This binder faces a surface made mostly of helix, rich in alanine, with leucine, methionine and phenylalanine side chains forming shallow greasy grooves. Acidic, basic and amide side chains line the edges, and a glycine-rich loop exposes its backbone. The chemical problem is to fill the grooves without burying polar groups that have no partner. The target is the ferritin-like metal-binding protein YciE from Rhodobacterales, and the binder is a minibinder of 85 residues. Nothing here was measured in a laboratory: the structures are computed, and each effect is called from a structure prediction model's own confidence in the interface.

The target sequence: MKTTEDIFLAWLRDAHAAEKQALSLLSTQVEHLVHYSELRARIDQHIAETEEQVRALDGLLESYDTDSSAIKDVTGRMMAFAQGIGGAGAVDEVVKGSIFSYAFEQMEIASYKALIAVARRLNDPRAVEVLEAILRQEEAMAQWLAENLEAVTNEYLLRNESGEEAKR

The starting binder, which is the first reference: SPYSDMVRRNVLMVLELMLMLFDDELPDEVKEAVEELKEAIEDGKSNEEVIEKMIEVIEEIEKNGLPQLKGIVFMLKILIRRLSH

In silico complex, binder last:
């Protein structure tokens, strides 16, 4: 029978893995941007936030001192499976890339809300505080993308109508 | 479970994103796999059955040489991992 702590650790490991992979996504995205300096700057900020999030998640995992060969075995197979996608920046059009990023952030938000609920059930206020800080960063990134999508789209259309490079 | 239901809603969101961004680039085989996955979710099939259908979507994408869908495949792989718990 899985305990609440077992569930928390499994989902926490999933979040940690997703954030490490998201660094590759964000780095590839920022490298493609040429003409969208505000978007590039916000992605640079979020890369730094995501690096901090990985460290915070490492700290939570260490505090629970978990090492399970069953969990490692499943994680190892899923990590090998995930590693085959390499650089998740295949969306090279800036408007489509922004929409993709917004959807990814919403998926992260849902995951952290679930994690926070489990942390509260465990009566672990330190874990709640750490996860809520991460959640606020993900919400801020999603909000920024939503607020700036019109400007990015307008710049794309202006550049395309002028015969200039618009995708990046 | 509420967690599994949340992950399934995220799967549906990713499928809608795929259709919104790439509809005119999707071969019929990929669209058929997507519909089968949607049906499995709608029918309340087990997590194992839903994961099998998600893998089939990924396999059809890769078989048809669709590198523009690498981001979609990335998101589906994350969700498979989450449904496995």
């Amino acid at each position: 029978m899985k305990t609440t702590e077992d569930i928390f650790l499994a989902w926490l490991r999933d979040a940690h893995a997703a954030e490490k992979q998201a660094l590759s996504l964000l780095s590839t995205q920022v490298e493609h941007l040429v003409h969208y300096s505000e978007l590039r700057a916000r992605i640079d900020q979020h890369i730094a936030e995501t690096e901090e999030q990985v460290r915070a998640l490492d700290g939570l995992l260490e505090s629970y001192d978990t090492d399970s060969s069953a969990i490692k075995d499943v994680t190892g197979r899923m990590m090998a499976f995930a590693q085959g996608i390499g650089g998740a920046g295949a969306v090279d059009e800036v408007v489509k890339g922004s929409i993709f990023s917004y959807a990814f952030e919403q998926m992260e938000i849902a995951s952290y809300k679930a994690l926070i609920a489990v942390a509260r059930r465990l009566n672990d206020p330190r874990a709640v505080e750490v996860l809520e800080a991460i959640l606020r960063q993900e919400e801020a990134m999603a909000q920024w993308l939503a607020e700036n999508l019109e400007a990015v789209t307008n710049e794309y259309l202006l550049r395309n109508e002028s015969g200039e490079e618009a995708k990046r | 479970s509420p967690y599994s239901d949340m992950v399934r809603r995220n799967v549906l969101m990713v499928l809608e994103l795929m259709l919104m961004l790439f509809d005119d680039e999707l071969p019929d085989e990929v669209k058929e796999a997507v519909e089968e996955l949607k049906e499995a979710i709608e029918d309340g099939k087990s997590n194992e059955e839903v994961i099998e259908k998600m893998i089939e979507v990924i396999e059809e994408i890769e078989k048809n040489g669709l590198p523009q869908l690498k981001g979609i495949v990335f998101m589906l792989k994350i969700l498979i991992r989450r449904l496995s718990h």

In the starting model, binder helices 1 and 4 do most of the work. M13 and L17 on helix 1 and M75 on helix 4 lie near the target's F100 and A103, while R81 on helix 4 forms a salt bridge with the target's D14. Helix 3 reaches the edge of the site, where I58 meets the target's F81.

Round 1 makes the edit N10Q/E62V/F74S. On helix 1, N10 touches the target's M107. On helix 3, E62 has no steady contact. On helix 4, F74 lies against the target's Q21, A88 and F104. The effect of N10Q/E62V/F74S on binding is predicted to be positive, and all three changes enter the reference. Q10 now makes only slight contact with M107 and A110, V62 rests on I85, and S74 hydrogen-bonds to Q21 while touching L25. A plausible reason is that V62 offers a greasy surface to I85 where a charged side chain had no partner, but the three changes arrive together and their shares cannot be separated.

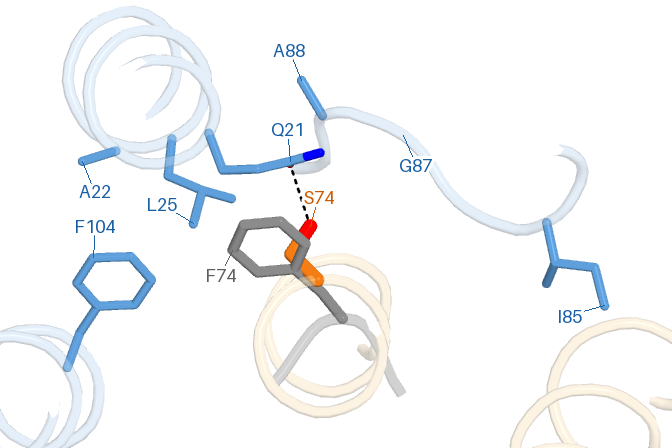
Close-up of F74S, with the old side chain in gray, the new one in orange and the target's residues, including Q21, L25, A88 and F104, in blue. In every panel, a dashed line is a polar contact in that particular model; the text goes by what most predictions agree on, which may be fewer bonds.

Round 2 makes a single edit, M75L, in the middle of helix 4. M75 sits among the target's F100, F104 and M107. The sequence containing M75L is predicted to bind the target more loosely, so M75 stays. L75 touches the same three target residues, though the neighboring I72 of the binder loses its contact with F100. Leucine is shorter than methionine and may fill this greasy pocket less well, but the contact pattern alone hardly explains the loss.

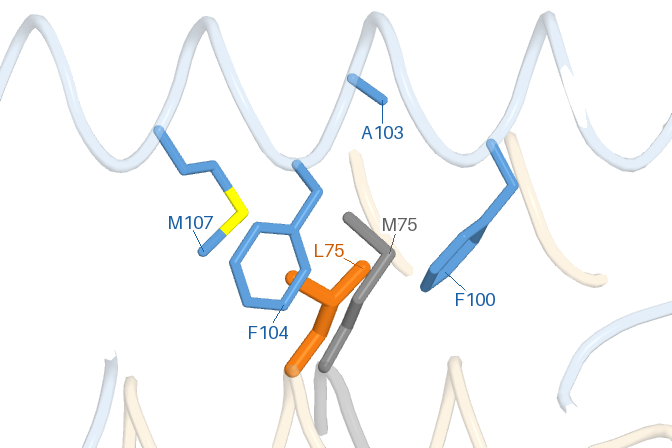
Close-up of M75L beside the target's F100, A103, F104 and M107.

Round 3 makes the edit E25D/Q68R/R82K. E25 on helix 1 forms a salt bridge with the target's K96. Q68, in the loop before helix 4, only grazes A90 and V91. R82, near the end of helix 4, lies against D14 and hydrogen-bonds to S111. It is through E25D/Q68R/R82K that the binder is modified, and its predicted affinity for the target falls; the reference is unchanged. D25 has no steady contact, R68 still only grazes V91, and K82 keeps the hydrogen bond to S111 but not the contact with D14. The shorter acid at position 25 probably no longer reaches K96, although the round does not isolate that change.

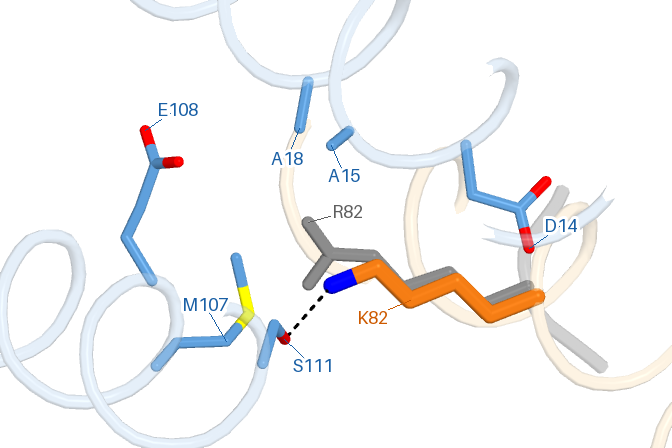
Close-up of R82K near the target's D14 and S111.

Round 4 makes the edit F22Y/G71Y/K77E. F22 on helix 1 has only slight contact with the target's K96. G71, early in helix 4, has no side chain and just grazes L25 and F100. K77, farther along the same helix, packs against A82 and Q83, and its side chain hydrogen-bonds to the backbone of I85. The effect of F22Y/G71Y/K77E on binding is predicted to be positive, and the three changes are carried forward. Y22 now covers K96 and F100. Y71 spreads over L25, V91, F100, S101 and F104 and hydrogen-bonds to Q29 and S101. E77 hydrogen-bonds to Q21 and to the backbone of F81 and A82. The likeliest common thread is that two aromatic rings with polar tips gain greasy and polar contacts at once, but no single change can claim the credit.

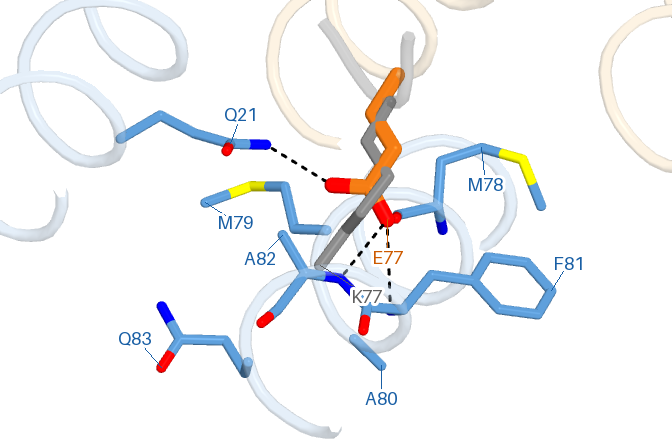
Close-up of K77E, with the target's Q21, M78, M79, A80, F81, A82 and Q83.

Round 5 makes the edit L21F on helix 1. L21 packs against the target's I99 and F100, and its backbone hydrogen-bonds to K96. The sequence containing L21F is predicted to bind the target with unchanged tightness, and the reference keeps L21. F21 still lies on I99 and F100 and adds contact with K96, while the backbone hydrogen bond and the neighboring salt bridge from E25 to K96 are no longer seen. The added ring surface may be offset by those losses.

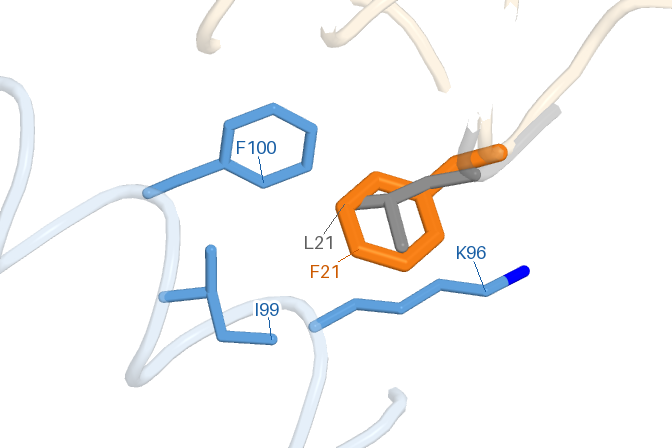
Close-up of L21F against the target's K96, I99 and F100.

Round 6 makes the edit S74F, returning helix 4 to the side chain it had at the start. S74 hydrogen-bonds to the target's Q21 and touches L25. It is through S74F that the binder is modified, and its predicted affinity for the target holds steady; S74 remains in the reference. F74 packs on Q21, A22, L25 and F104, while Y71 loses its contacts with S101. Greasy contact appears to substitute for the hydrogen bond here. The result also cautions against crediting round 1 to F74S.

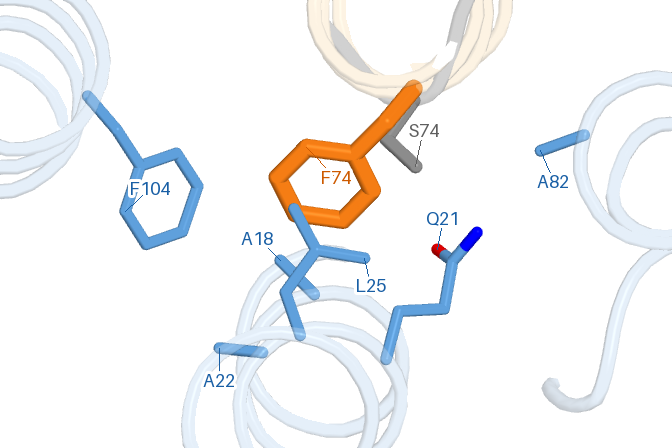
Close-up of S74F, with the target's A18, Q21, A22, L25, A82 and F104.

Round 7 makes the edit H85Y at the binder's last residue, in the loop after helix 4. H85 packs against the target's D14 and hydrogen-bonds to it. The effect of H85Y on binding is predicted to be negative, so H85 stays. Y85 touches A10, W11 and D14, and its backbone hydrogen-bonds to K2, yet its side chain no longer hydrogen-bonds to D14. That lost polar contact with an acid may matter, but Y85 gains other contacts, so the explanation is incomplete.

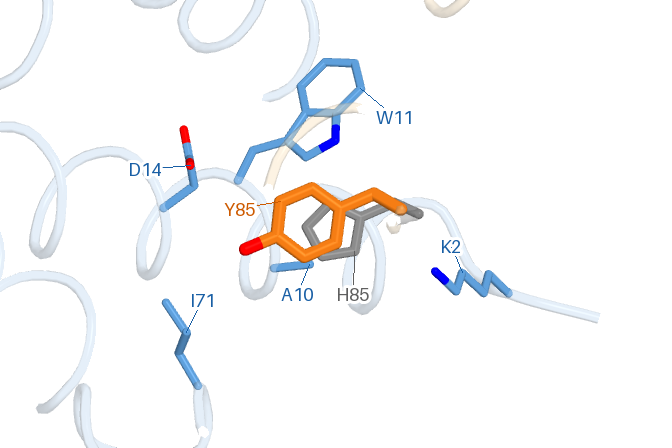
Close-up of H85Y near the target's K2, A10, W11, D14 and I71.

Round 8 makes the edit I78V on helix 4. I78 packs against the target's A18, F104 and M107, in the middle of the greasy surface. The sequence containing I78V is predicted to bind the target more tightly, and V78 joins the reference. V78 keeps all three contacts and adds Q21, while M13 on helix 1 regains contact with A103. Valine is one carbon smaller than isoleucine, which may let the helices settle more closely against the target.

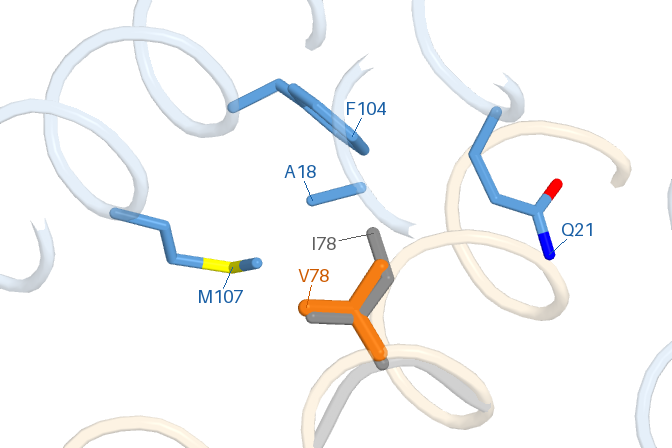
Close-up of I78V between the target's A18, Q21, F104 and M107.

Round 9 makes the edit Y3L/I58Y/E77K. Y3, at the start of helix 1, packs on the target's W11 and A114. I58 on helix 3 packs on F81. E77 on helix 4 touches M79 and F81 and hydrogen-bonds to Q21 and to the backbone of F81 and A82. It is through Y3L/I58Y/E77K that the binder is modified, and its predicted affinity for the target falls steeply; none of the three is kept. L3 retains W11 but loses A114, Y58 gains I85, and K77 packs on F81 and A82 without any of the hydrogen bonds that E77 made. The reversed charge at position 77 is a reasonable suspect, though the edits were not tested apart.

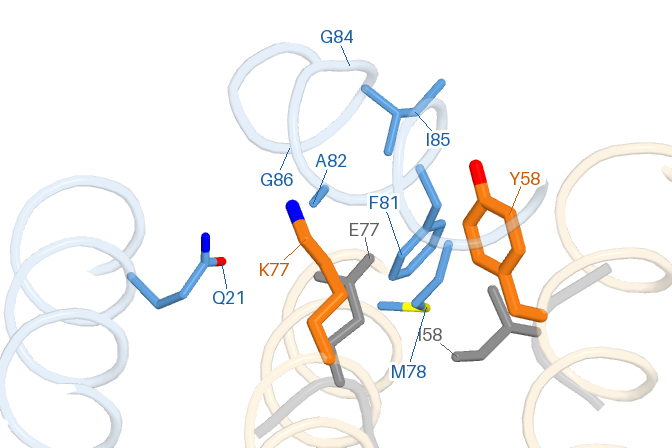
Close-up of E77K and I58Y, with the target's Q21, M78, F81, A82, G84, I85 and G86.

Round 10 makes the edit E59D/Y71L/I80L. E59 on helix 3 just grazes the target's F81. Y71 on helix 4 packs on L25, F100 and S101 and hydrogen-bonds to Q29 and S101. I80, near the end of that helix, has slight contact with M78 and M79. The effect of E59D/Y71L/I80L on binding is predicted to be strongly negative, and the reference stands. D59 gains a salt bridge with the target's R77 and L80 packs on M78, but L71 is left with V91 and F100 and has no hydrogen bonds. Leucine cannot replace tyrosine's hydroxyl, which may account for part of the drop.

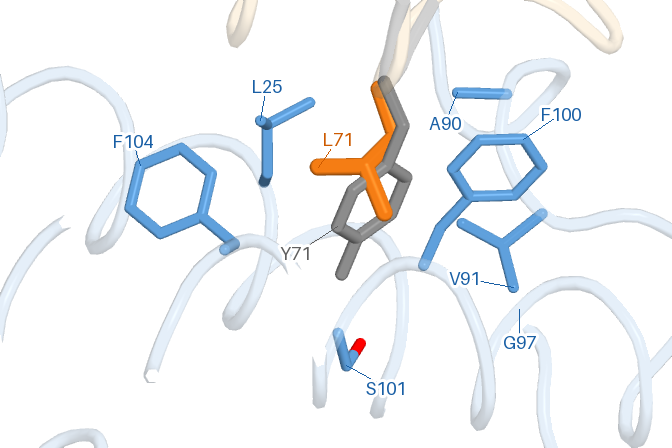
Close-up of Y71L, with the target's L25, A90, V91, G97, F100, S101 and F104.

Round 11 makes the edit I72V on helix 4. I72 packs against the target's F100. The sequence containing I72V is predicted to bind the target more tightly, so V72 enters the reference. V72 touches F100 just as I72 did. Nearby, M75 gains A103, while M13 loses it and Y71 loses its hydrogen bond to S101. These mixed shifts do not explain the gain; the smaller side chain may simply fit better.

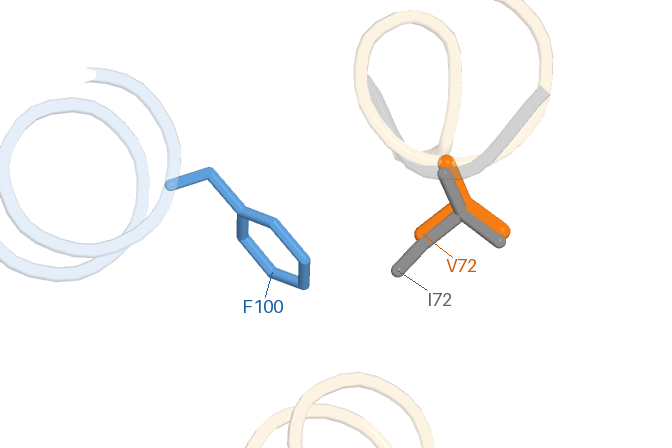
Close-up of I72V beside the target's F100.

Round 12 makes the edit E59D/E77S/R82E. E59 still only grazes the target's F81. E77 packs on M79, A80 and F81 and hydrogen-bonds to Q21 and to the backbone of F81 and A82. R82 lies on D14 and hydrogen-bonds to S111. It is through E59D/E77S/R82E that the binder is modified, and its predicted affinity for the target drops sharply; the reference is kept. D59 changes little. S77 reaches only M78, including a hydrogen bond to its backbone, and E82 keeps S111 but leaves D14. An acid at position 82 would be expected to repel the acidic D14, and serine is too short to replace E77's reach, but the round cannot divide the blame.

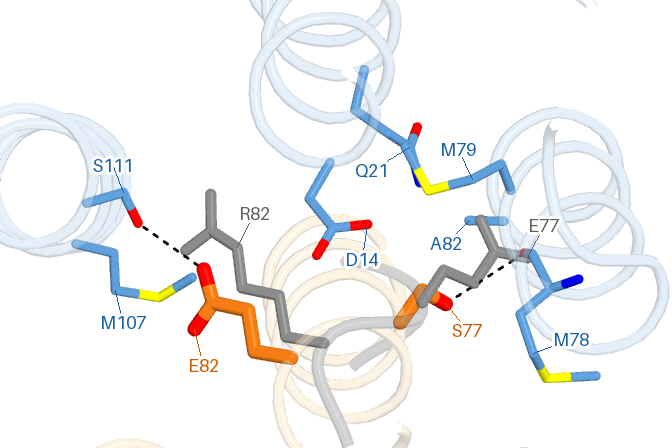
Close-up of E77S and R82E, with the target's D14, Q21, M78, M79, A82, M107 and S111.

Round 13 makes the edit Y22Q on helix 1. Y22 packs on the target's K96 and F100. The effect of Y22Q on binding is predicted to be strongly negative, and Y22 stays. Q22 has no steady contact with the target, and the salt bridge from the binder's E25 to K96 disappears too. Since this is the only change, the loss can be tied to position 22, probably because glutamine lacks the aromatic surface that covered K96 and F100.

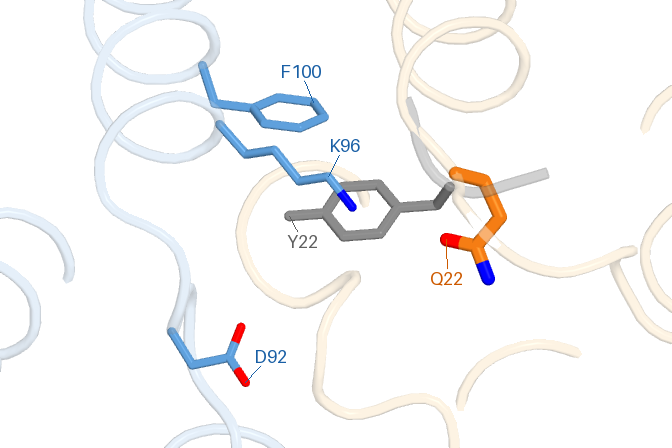
Close-up of Y22Q near the target's D92, K96 and F100.

Round 14 makes the edit L21W/E77V/R81N. L21 packs on the target's K96, I99 and F100, with a backbone hydrogen bond to K96. E77 has the contacts described in round 12. R81, near the end of helix 4, packs on D14 and A17 and forms a salt bridge with D14. The sequence containing L21W/E77V/R81N is predicted to bind the target more loosely, and it is set aside. W21 keeps every contact of L21. V77 touches M78 and M79 but makes no hydrogen bonds, and N81 turns to the target's T75 and leaves D14. The lost polar and charged contacts at 77 and 81 are the likelier causes, still entangled with each other.

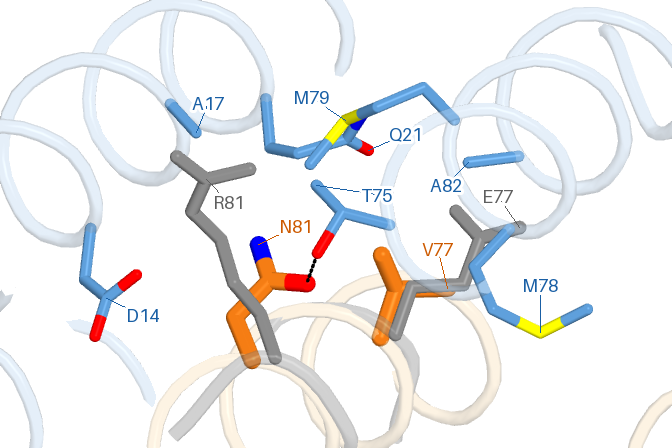
Close-up of E77V and R81N, with the target's D14, A17, Q21, T75, M78, M79 and A82.

Round 15 makes the edit Y3F/L17E/V72I. Y3 packs on the target's W11, while L17 on helix 1 and V72 on helix 4 both pack on F100. It is through Y3F/L17E/V72I that the binder is modified, and its predicted affinity for the target falls heavily; the reference does not change. The model no longer places the binder with confidence, so new contacts cannot be read. A plausible culprit is L17E, which would set a charge against the greasy F100, but the round does not isolate it.

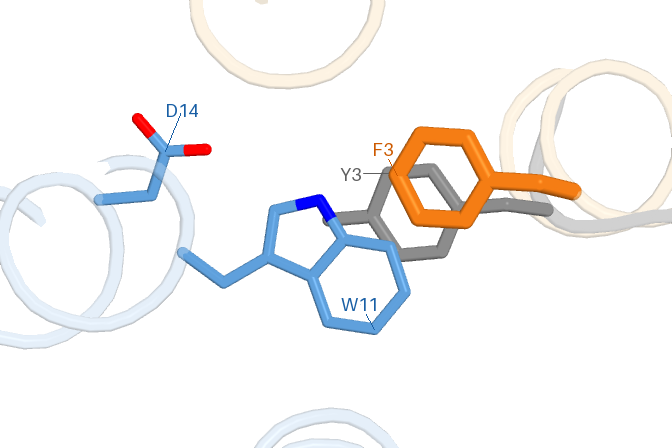
Close-up of Y3F, the variant laid onto the earlier design's pose, with the target's W11 and D14.

Round 16 makes the edit R81I on helix 4. R81 packs on the target's D14 and A17 and holds the salt bridge with D14. The effect of R81I on binding is predicted to be strongly negative, and R81 stays. I81 still touches D14 and adds M78, but it cannot form a salt bridge. Here a single change points to the value of the positive charge facing D14.

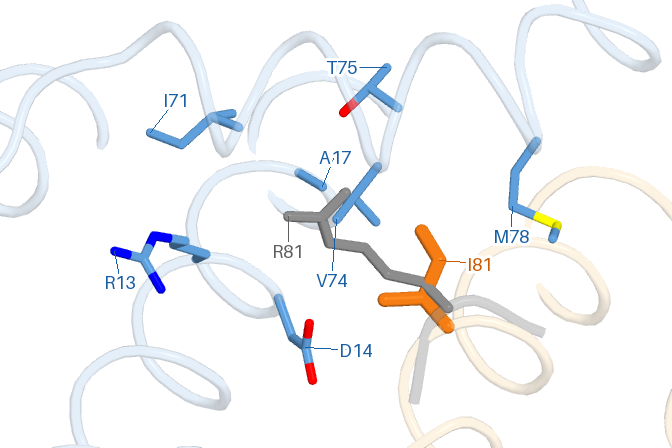
Close-up of R81I, with the target's R13, D14, A17, I71, V74, T75 and M78.

The overall best is therefore the reference left by round 11, which carries N10Q, E62V, F74S, F22Y, G71Y, K77E, I78V and I72V. It is predicted to bind far better than the starting design, though whether it binds at all is unknown.

The final binder: SPYSDMVRRQVLMVLELMLMLYDDELPDEVKEAVEELKEAIEDGKSNEEVIEKMIEVIEEIVKNGLPQLKYVVSMLEVLIRRLSH

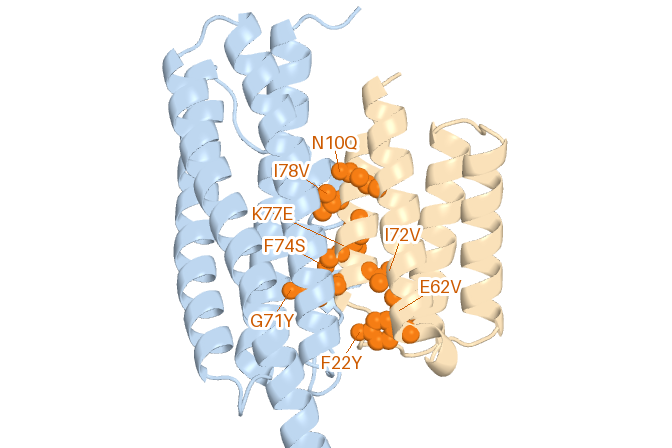
The whole final complex, with the target in pale blue, the binder in pale orange and the side chains that differ from the start as orange spheres.

What does this target want from a binder? The predictions favor two helices, 1 and 4, laid along its greasy surface, with polar and charged side chains matched to partners at the edges. The firmest lessons come from edits made alone. Position 81 wants arginine opposite the target's D14. Position 22 wants an aromatic side chain over K96 and F100 rather than a glutamine. Position 75 favors methionine over leucine, positions 72 and 78 favor valine over isoleucine, and position 85 favors histidine over tyrosine. Positions 21 and 74 are more forgiving: leucine and phenylalanine come out alike at the first, serine and phenylalanine at the second.

Other lessons are softer, because the edits came in groups. Glutamate at 77 looks well suited to Q21 and the exposed backbone of F81 and A82, since lysine, serine and valine there all appeared in weaker variants. Tyrosine at 71 looks useful for combining greasy contact with hydrogen bonds. Glutamate at 25 and arginine at 82 seem worth keeping near K96 and D14, and a greasy residue at 17 seems prudent against F100. What the predictions advise against is giving up the charge that faces D14, removing the ring that covers K96 and F100, and assuming that a larger side chain must fill a groove better.